Biochemist: How does a small protein grip a surface crowded with arginine and lysine? This site on a bacterial methylated-DNA--protein-cysteine methyltransferase mixes those flexible, positive side chains with nonpolar patches.
Target: MKRAIRYESRLGPMLLTAEGDVLTGVWFLGQKHFPAAPPPCGQACPGDVLDRAARQLGEYLAGRRRVFDIRLAPAGTAFQQAVWEALLAIGHGETATYGELARRIGRPRSVRAVGAAVGKNPISILIPCHRVVGADGRLTGYAGGLDKKEALLALENPPTS
Starting minibinder: SDLEELAYYLDKKFIEPEEDNEDKEDDVLIELASYFPFPDDPAIEELMDLFVEFFDAKSREKKRETARRLYEALEDHPEYLERAVPVMAKVLQ

Predicted complex (target, then binder):
């Protein structure tokens, strides 16, 4: 049975969805590609995957967590799944280009399709599409908006004082 | 035929270079890439490049030229052609 909670983050309100013991969605409210018919929001029991995901998101946004320990099941085509799996290999504080992702999945000439799949990531932050940048390092897009992408990247690489 | 049906979709829906087609074009590319998940075949890479060239073309004339090249390439690969038609139907409904 699909379940949802609303999570109030310092970057804005978010929708988290799960089925069984796996996380299926994380979106900023109002973002591009927000689900058309989300499950009704309820409250997560302590220890449920939604409760754990919200707590780990809070720790990450506070700078106290670099790696998530949540089972993910994003829904998508085989190509989308390959792209999202490659995103998971980009570590905290690291970035990759769309071309590098295309090469990693064995589709070096499919950069436009890779970009489309990155933008349709259903599990924001935990599948780190914010870590993908253009070939010149430019922030070329983010479903939650470029301000959120900049904030996430700055969190992962705080400026030196 | 499958080629005529593909030509119908491309001519009817994508021949005009419209800026608001990008989401549909991206959906076509994602779905095609999923049907071609193992691109060890250079023909698959060439076909994907031709679809991208077609969508990126800025004029009706360039789109028609690129479509002709795409149809010629697909004539030698009916297995890829018969996958492309359902993709168009799915994305455009």
């Amino acid at each position: 049975m699909k379940r949802a909670i609303r999570y109030e983050s310092r970057l804005g309100p978010m929708l988290l969805t799960a089925e069984g013991d796996v996380l299926t969605g994380v979106w900023f409210l109002g973002q591009k590609h927000f689900p058309a018919a989300p499950p009704p929001c309820g409250q997560a029991c302590p220890g449920d995957v939604l409760d754990r995901a919200a707590r780990q998101l809070g720790e990450y946004l506070a700078g106290r967590r670099r790696v998530f320990d949540i089972r993910l099941a994003p829904a998508g085509t085989a190509f989308q799944q390959a792209v999202w799996e490659a995103l998971l290999a980009i570590g905290h504080g690291e970035t990759a280009t769309y071309g590098e992702l295309a090469r990693r999945i064995g589709r070096p000439r499919s950069v436009r399709a890779v970009g489309a799949a990155v933008g349709k990531n259903p599990i924001s932050i935990l599948i780190p599409c914010h870590r993908v940048v253009g070939a010149d390092g430019r922030l070329t897009g983010y479903a939650g908006g470029l301000d959120k992408k900049e904030a996430l990247l700055a969190l992962e690489n705080p400026p030196t004082s | 035929s499958d080629l005529e049906e593909l030509a119908y979709y491309l001519d009817k829906k994508f021949i005009e270079p419209e800026e608001d087609n990008e989401d549909k074009e991206d959906d076509v590319l994602i779905e095609l890439a999923s049907y071609f998940p193992f691109p060890d075949d250079p023909a698959i890479e060439e076909l994907m490049d031709l679809f991208v060239e077609f969508f990126d073309a800025k004029s009706r004339e360039k789109k028609r030229e690129t479509a002709r090249r795409l149809y010629e390439a697909l004539e030698d690969h009916p297995e890829y052609l018969e996958r492309a038609v359902p993709v168009m139907a799915k994305v455009l409904q």

Structural biologist: The binder's second helix lays Leu29, Ile30 and Ala33 against the target, while acids on its second and third helices pair with the positive charges. All structures and binding changes here are computed, and none is confirmed by measurement.

Biochemist: How does Asp26Glu + Ile30Asp alter recognition of the target?

Structural biologist: Predicted recognition worsens, with no reliable pose. In the starting design, which we keep, Asp26 pairs with the target's Arg112 and rests on Ala116, while Ile30 lies against its Gln80, Ala116 and Lys120. Burying a charge in place of isoleucine may be costly, but either change could be responsible.

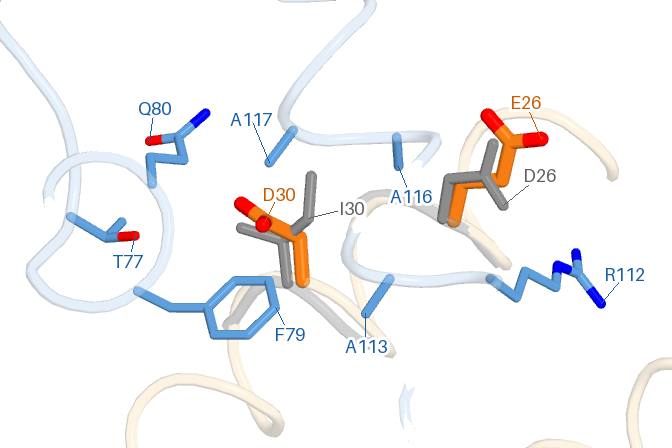
Asp26Glu + Ile30Asp overlaid on the earlier pose near target Gln80, Arg112 and Ala116, with old side chains gray, new ones orange and target residues blue. Dashes in these pictures mark polar contacts in a single prediction; a bond that most other predictions lack is treated as absent in the text.

Biochemist: How does Asp40Glu + Asp49Glu fare against the start?

Structural biologist: It is predicted to fare better and becomes the best design so far. Loop position 40 makes no lasting contact either way. In the third helix, Glu49 keeps aspartate's salt bridge to the target's Arg109 and also packs against it. The extra methylene plausibly helps, though its effect is not isolated.

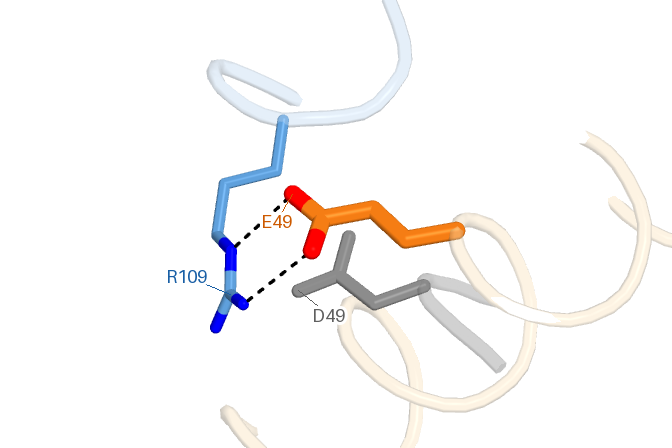
Asp49Glu beside target Arg109.

Biochemist: Briefly: Asp26Arg + Glu49Tyr and binding?

Structural biologist: The pair greatly impairs predicted binding and is dropped. No trustworthy pose emerges. Both changes remove acids that paired with the target's Arg112 and Arg109, and the new arginine may add repulsion.

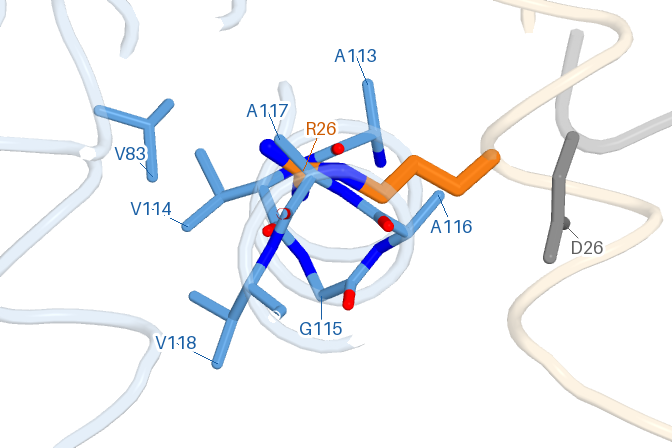
Asp26Arg overlaid on the earlier pose near target Ala113, Ala116 and Ala117.

Biochemist: What's the verdict on Glu31Gln + Val52Ser?

Structural biologist: Favourable: predicted binding improves greatly, and both changes carry forward. Position 31, in the second helix, only grazes the target's Thr77 before and after. In the third helix, Val52 packs against the target's Arg112, whereas Ser52 just brushes it. A smaller, polar neighbour might suit that arginine, but the contacts don't explain so large a gain.

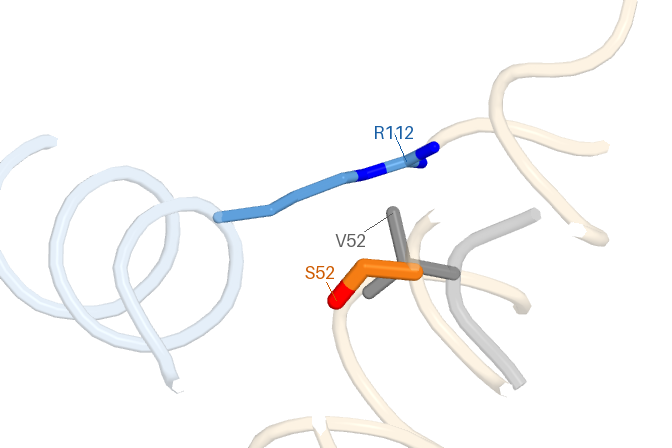
Val52Ser beside target Arg112.

Biochemist: What does Glu46Asp do to recognition?

Structural biologist: Predicted recognition is essentially unchanged, so Glu46 stays. It only skims the target's Arg109, whereas Asp46 forms a salt bridge there, and the binder's Glu45 gains a hydrogen bond to the target's Ser110 backbone. Exposed polar contacts compete with water, which may be why these add so little.

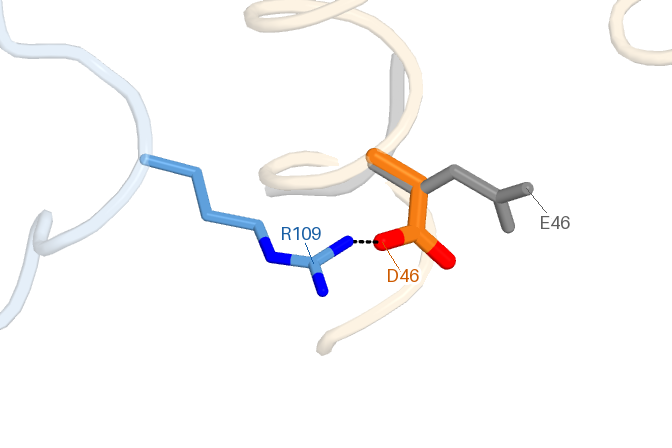
Glu46Asp beside target Arg109.

Biochemist: How does Asp26Tyr + Phe38Gln compare with the best design so far?

Structural biologist: It fares far worse in the prediction, with no dependable pose, and is set aside. Tyrosine cannot replace Asp26's charge pairing with the target's Arg112 and may crowd its Ala116. Loop residue Phe38 has no stable target contact, but losing it could disturb the binder's fold.

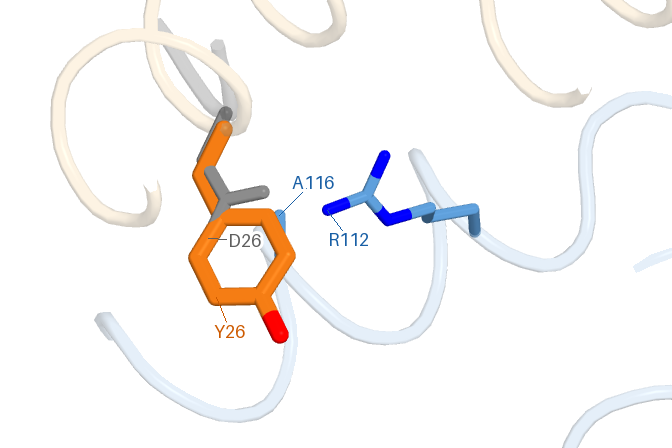
Asp26Tyr near target Arg112 and Ala116.

Biochemist: In short, Pro37Leu + Glu45Asp and binding?

Structural biologist: They impair predicted binding, and neither is kept. Leu37 gives the loop a new contact with the target's Ala78. But Glu45, in the third helix, packs against the target's Arg107 and Arg109, forms a salt bridge to Arg107, and hydrogen-bonds to Ser110 and the Arg109 backbone. Asp45 retains only the packing on Arg109, perhaps for lack of reach.

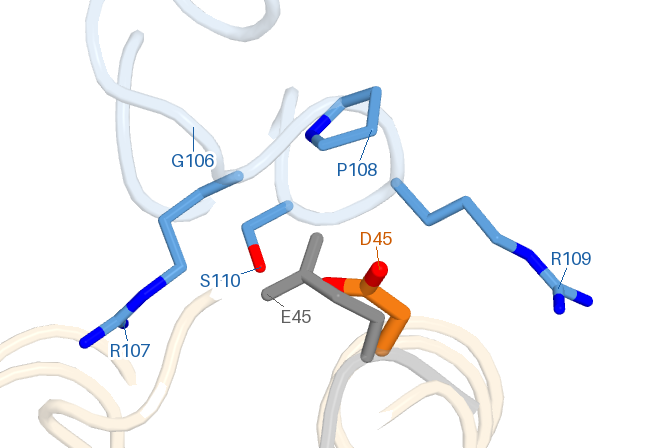
Glu45Asp beside target Arg107, Arg109 and Ser110.

Biochemist: And the verdict on Phe38Tyr?

Structural biologist: Neutral, with predicted binding about the same, so Phe38 stays. Neither ring engages the target steadily, and the added hydroxyl seems to find no partner there.

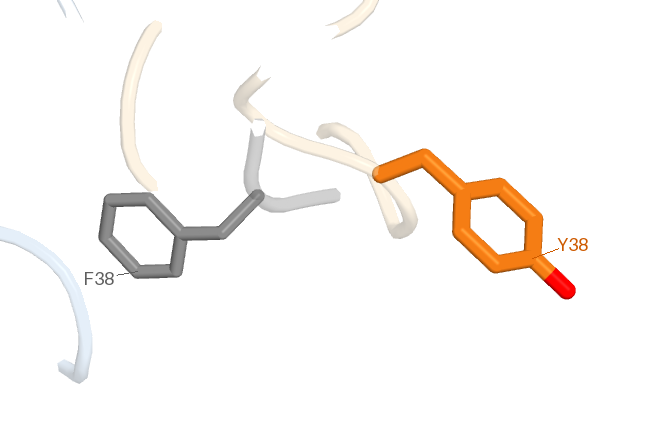
Phe38Tyr with the old binder overlaid on the new pose and no target residue close enough to draw.

Biochemist: How does Leu29Ile alter recognition?

Structural biologist: Modelled recognition worsens, so Leu29 remains. Both isomers pack against the target's Arg112 and Ala113, so the contacts alone give no reason. Isoleucine branches nearer the backbone, which may suit the helix or this surface less well.

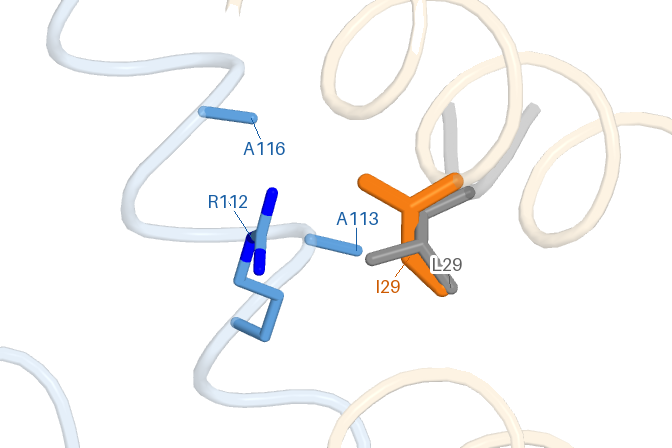
Leu29Ile beside target Arg112, Ala113 and Ala116.

Biochemist: How does Pro17Gly + Glu45Asp fare?

Structural biologist: Worse, by prediction, and it is not adopted. Loop position 17 has no steady target contact with either residue. This time Asp45 keeps its packing and hydrogen bonds along the target's Arg107 to Ser110 loop, even adding Pro108, but the salt bridge to Arg107 is again missing. Glycine might also loosen the binder.

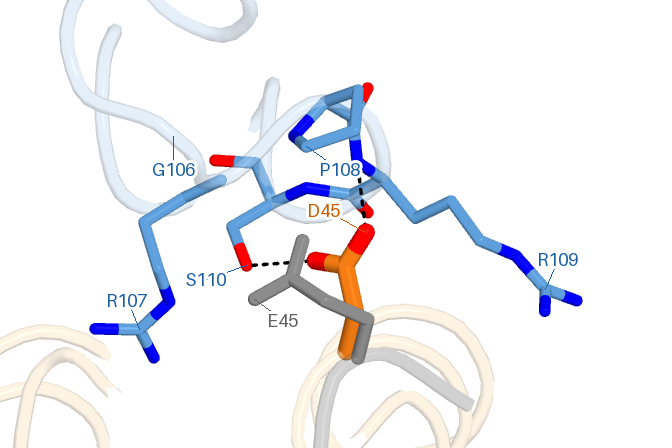
Glu45Asp against target Arg107, Pro108, Arg109 and Ser110.

Biochemist: Briefly: Gln31Met and binding?

Structural biologist: No real effect is predicted, and Gln31 stays. Methionine gives up a glancing contact with the target's Thr77, which apparently matters little.

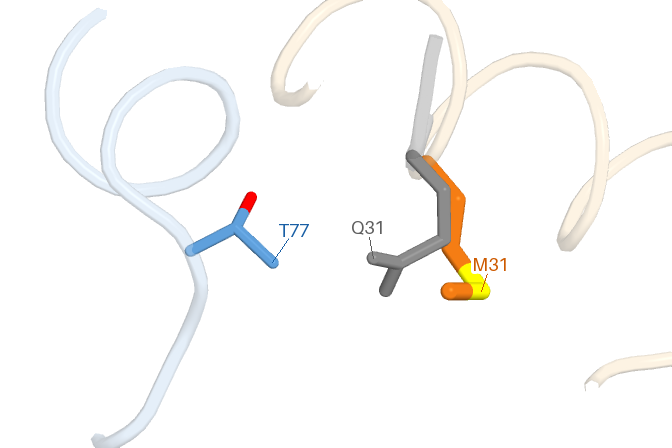
Gln31Met near target Thr77.

Biochemist: What's the verdict on Asn21Lys + Glu45Asp?

Structural biologist: Unfavourable, with weaker predicted binding, so both are discarded. Position 21, in the second helix, holds no target contact either way. Asp45 again hydrogen-bonds to the target loop, and the binder's Glu46 now packs on Arg109. Still, every Asp45 design lacks the salt bridge to the target's Arg107. That suggests glutamate's length matters, although this change never appears alone.

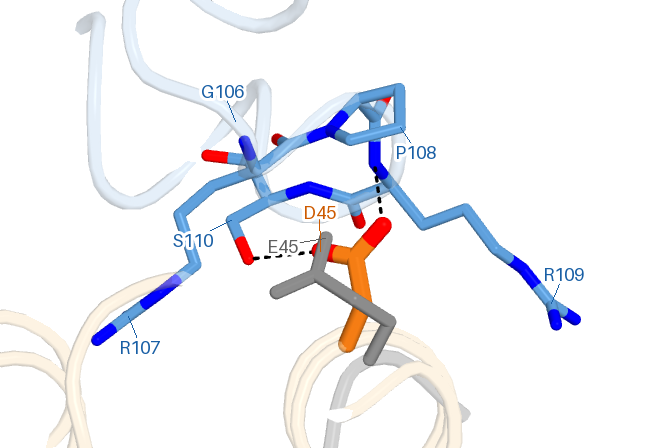
Glu45Asp near the target loop from Gly106 to Ser110.

Biochemist: How does Asp26Gln affect recognition?

Structural biologist: Predicted recognition worsens, and Asp26 stays. The neutral amide still rests on the target's Ala116 but loses the salt bridge to Arg112, and the binder's Glu49 stops packing on Arg109. This lone change shows that position 26 matters. Together with the glutamate, arginine and tyrosine designs, it suggests a preference for a short acid.

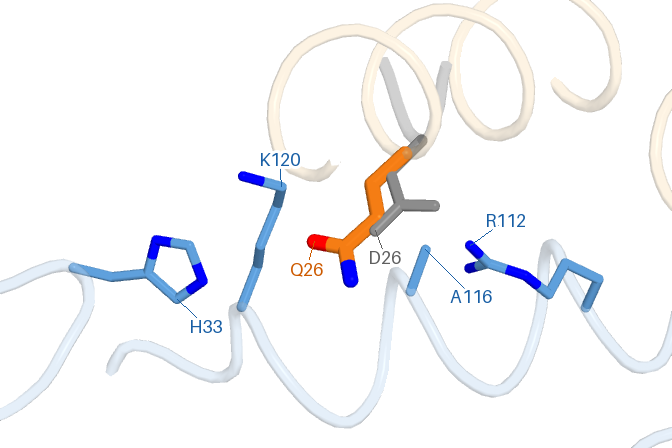
Asp26Gln among target His33, Arg112, Ala116 and Lys120.

Biochemist: How does the binder's Tyr80Phe fare against the best design so far?

Structural biologist: It is predicted to fare better and carries forward. Neither ring, in the fifth helix, contacts the target steadily. Elsewhere, Glu45 gains a hydrogen bond to the target's Ser110 backbone, and Glu46 packs against its Arg109. Removing the hydroxyl may adjust the binder's own packing, though the route to any gain is unclear.

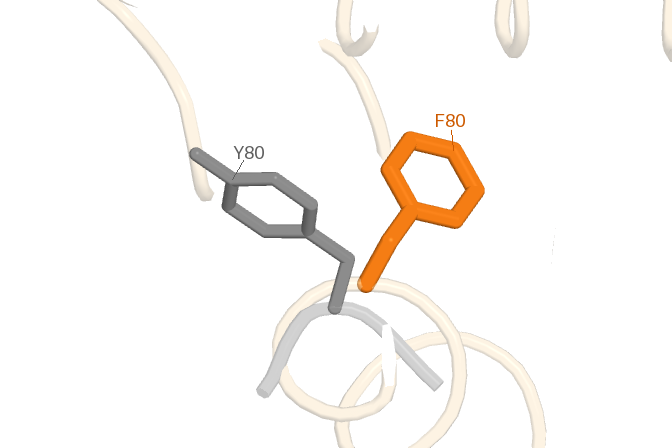
Tyr80Phe, with no target residue close enough to draw.

Biochemist: Briefly: Tyr35Leu + Ala57Gly and binding?

Structural biologist: They improve predicted binding, and both are kept. Neither position 35, in the second helix, nor loop position 57 has a lasting target contact before or after. The binder's Pro37 now settles against the target's Ala78, hinting at an indirect effect that I can't assign to either change.

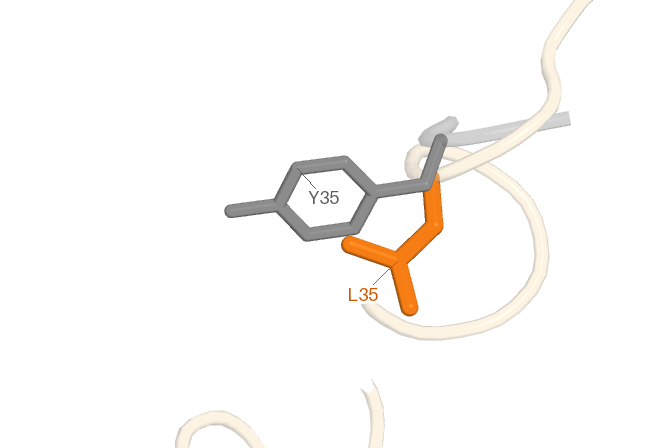
Tyr35Leu, with no target residue near enough to show.

Biochemist: Your verdict on Asp23Gln + Glu49Tyr?

Structural biologist: Unfavourable, with far weaker predicted binding, so neither is kept. Asp23, in the second helix, pairs with the target's Lys32, whereas Gln23 merely brushes its His33 and Lys120. Tyr49 packs on the target's Arg109 without a salt bridge. The binder shifts, and its Ser34, Pro37 and Pro39 lose their packing on Thr77, Ala78 and Arg107, respectively. The lost charge pairs probably helped hold the pose.

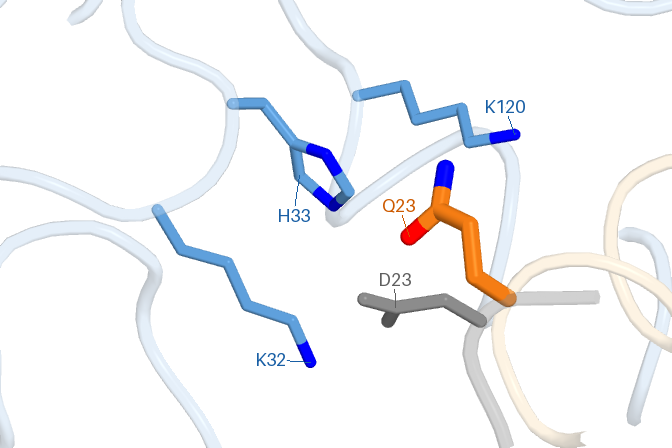
Asp23Gln near target Lys32, His33 and Lys120.

Biochemist: How does Ile30Val + Glu49Ile alter recognition?

Structural biologist: Predicted recognition worsens greatly, and the pair is dropped. The smaller Val30 still meets the target's Gln80 and Ala116 but no longer Lys120. Ile49 packs on the target's Arg109 without pairing with its charge, and the binder's Glu46 loses its packing there. Every design lacking an acid at 49 does far worse, though always alongside another change.

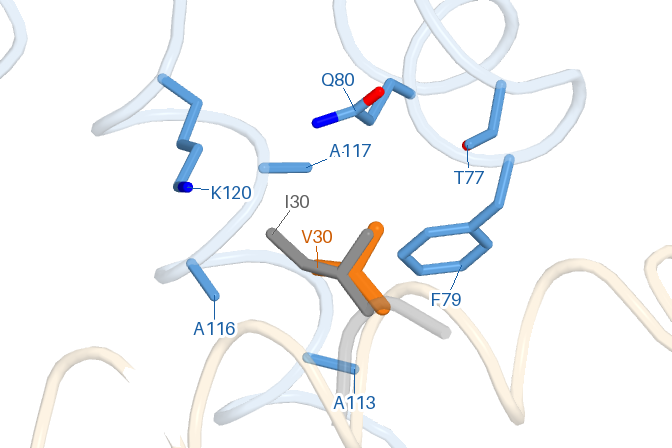
Ile30Val among target Gln80, Ala116 and Lys120.

Biochemist: Which design is best overall?

Structural biologist: The one carrying Glu31Gln + Tyr35Leu + Asp40Glu + Asp49Glu + Val52Ser + Ala57Gly + Tyr80Phe. It is predicted to bind far better than the start, and its modelled interface is confident.
Final minibinder: SDLEELAYYLDKKFIEPEEDNEDKEDDVLIQLASLFPFPEDPAIEELMELFSEFFDGKSREKKRETARRLYEALEDHPEFLERAVPVMAKVLQ

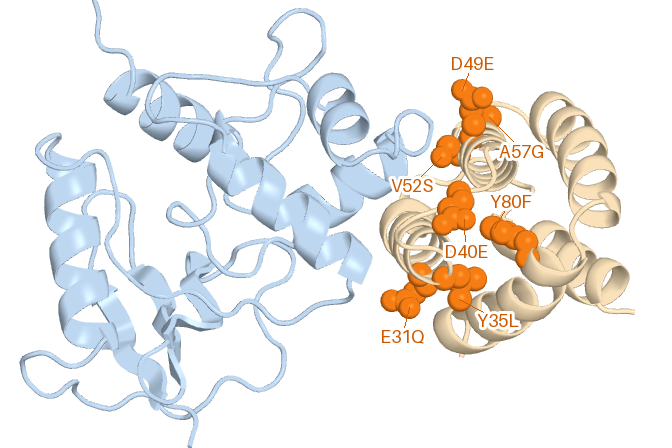
The final complex, with the target pale blue, the binder pale orange and side chains that differ from the start as orange spheres.

Biochemist: So what does this target want from a binder?

Structural biologist: The predictions favour acids of suitable length around a nonpolar centre. The binder's Asp26 meets the target's Arg112, joined by Glu25 and Asp56. Longer glutamates at 45 and 49 both pack against and pair with the target's Arg107 and Arg109, respectively, while the binder's Asp23 and Asp27 meet Lys32 and Lys120.

In the centre, the favoured binder residues are Leu29 against the target's Arg112 and Ala113, and Ile30 against its Gln80, Ala116 and Lys120. The binder's Ala33 covers Phe79, and Ser34 hydrogen-bonds to Thr77. Serine suits position 52, at least alongside Gln31, and changes away from the interface can help too.

The predictions argue against replacing Asp26, removing the acid at 49, shortening Glu45, swapping Leu29 for isoleucine, or shrinking or charging Ile30, although only positions 26 and 29 among these have evidence from a lone change. An extra salt bridge, as at 46, does not by itself improve predicted binding.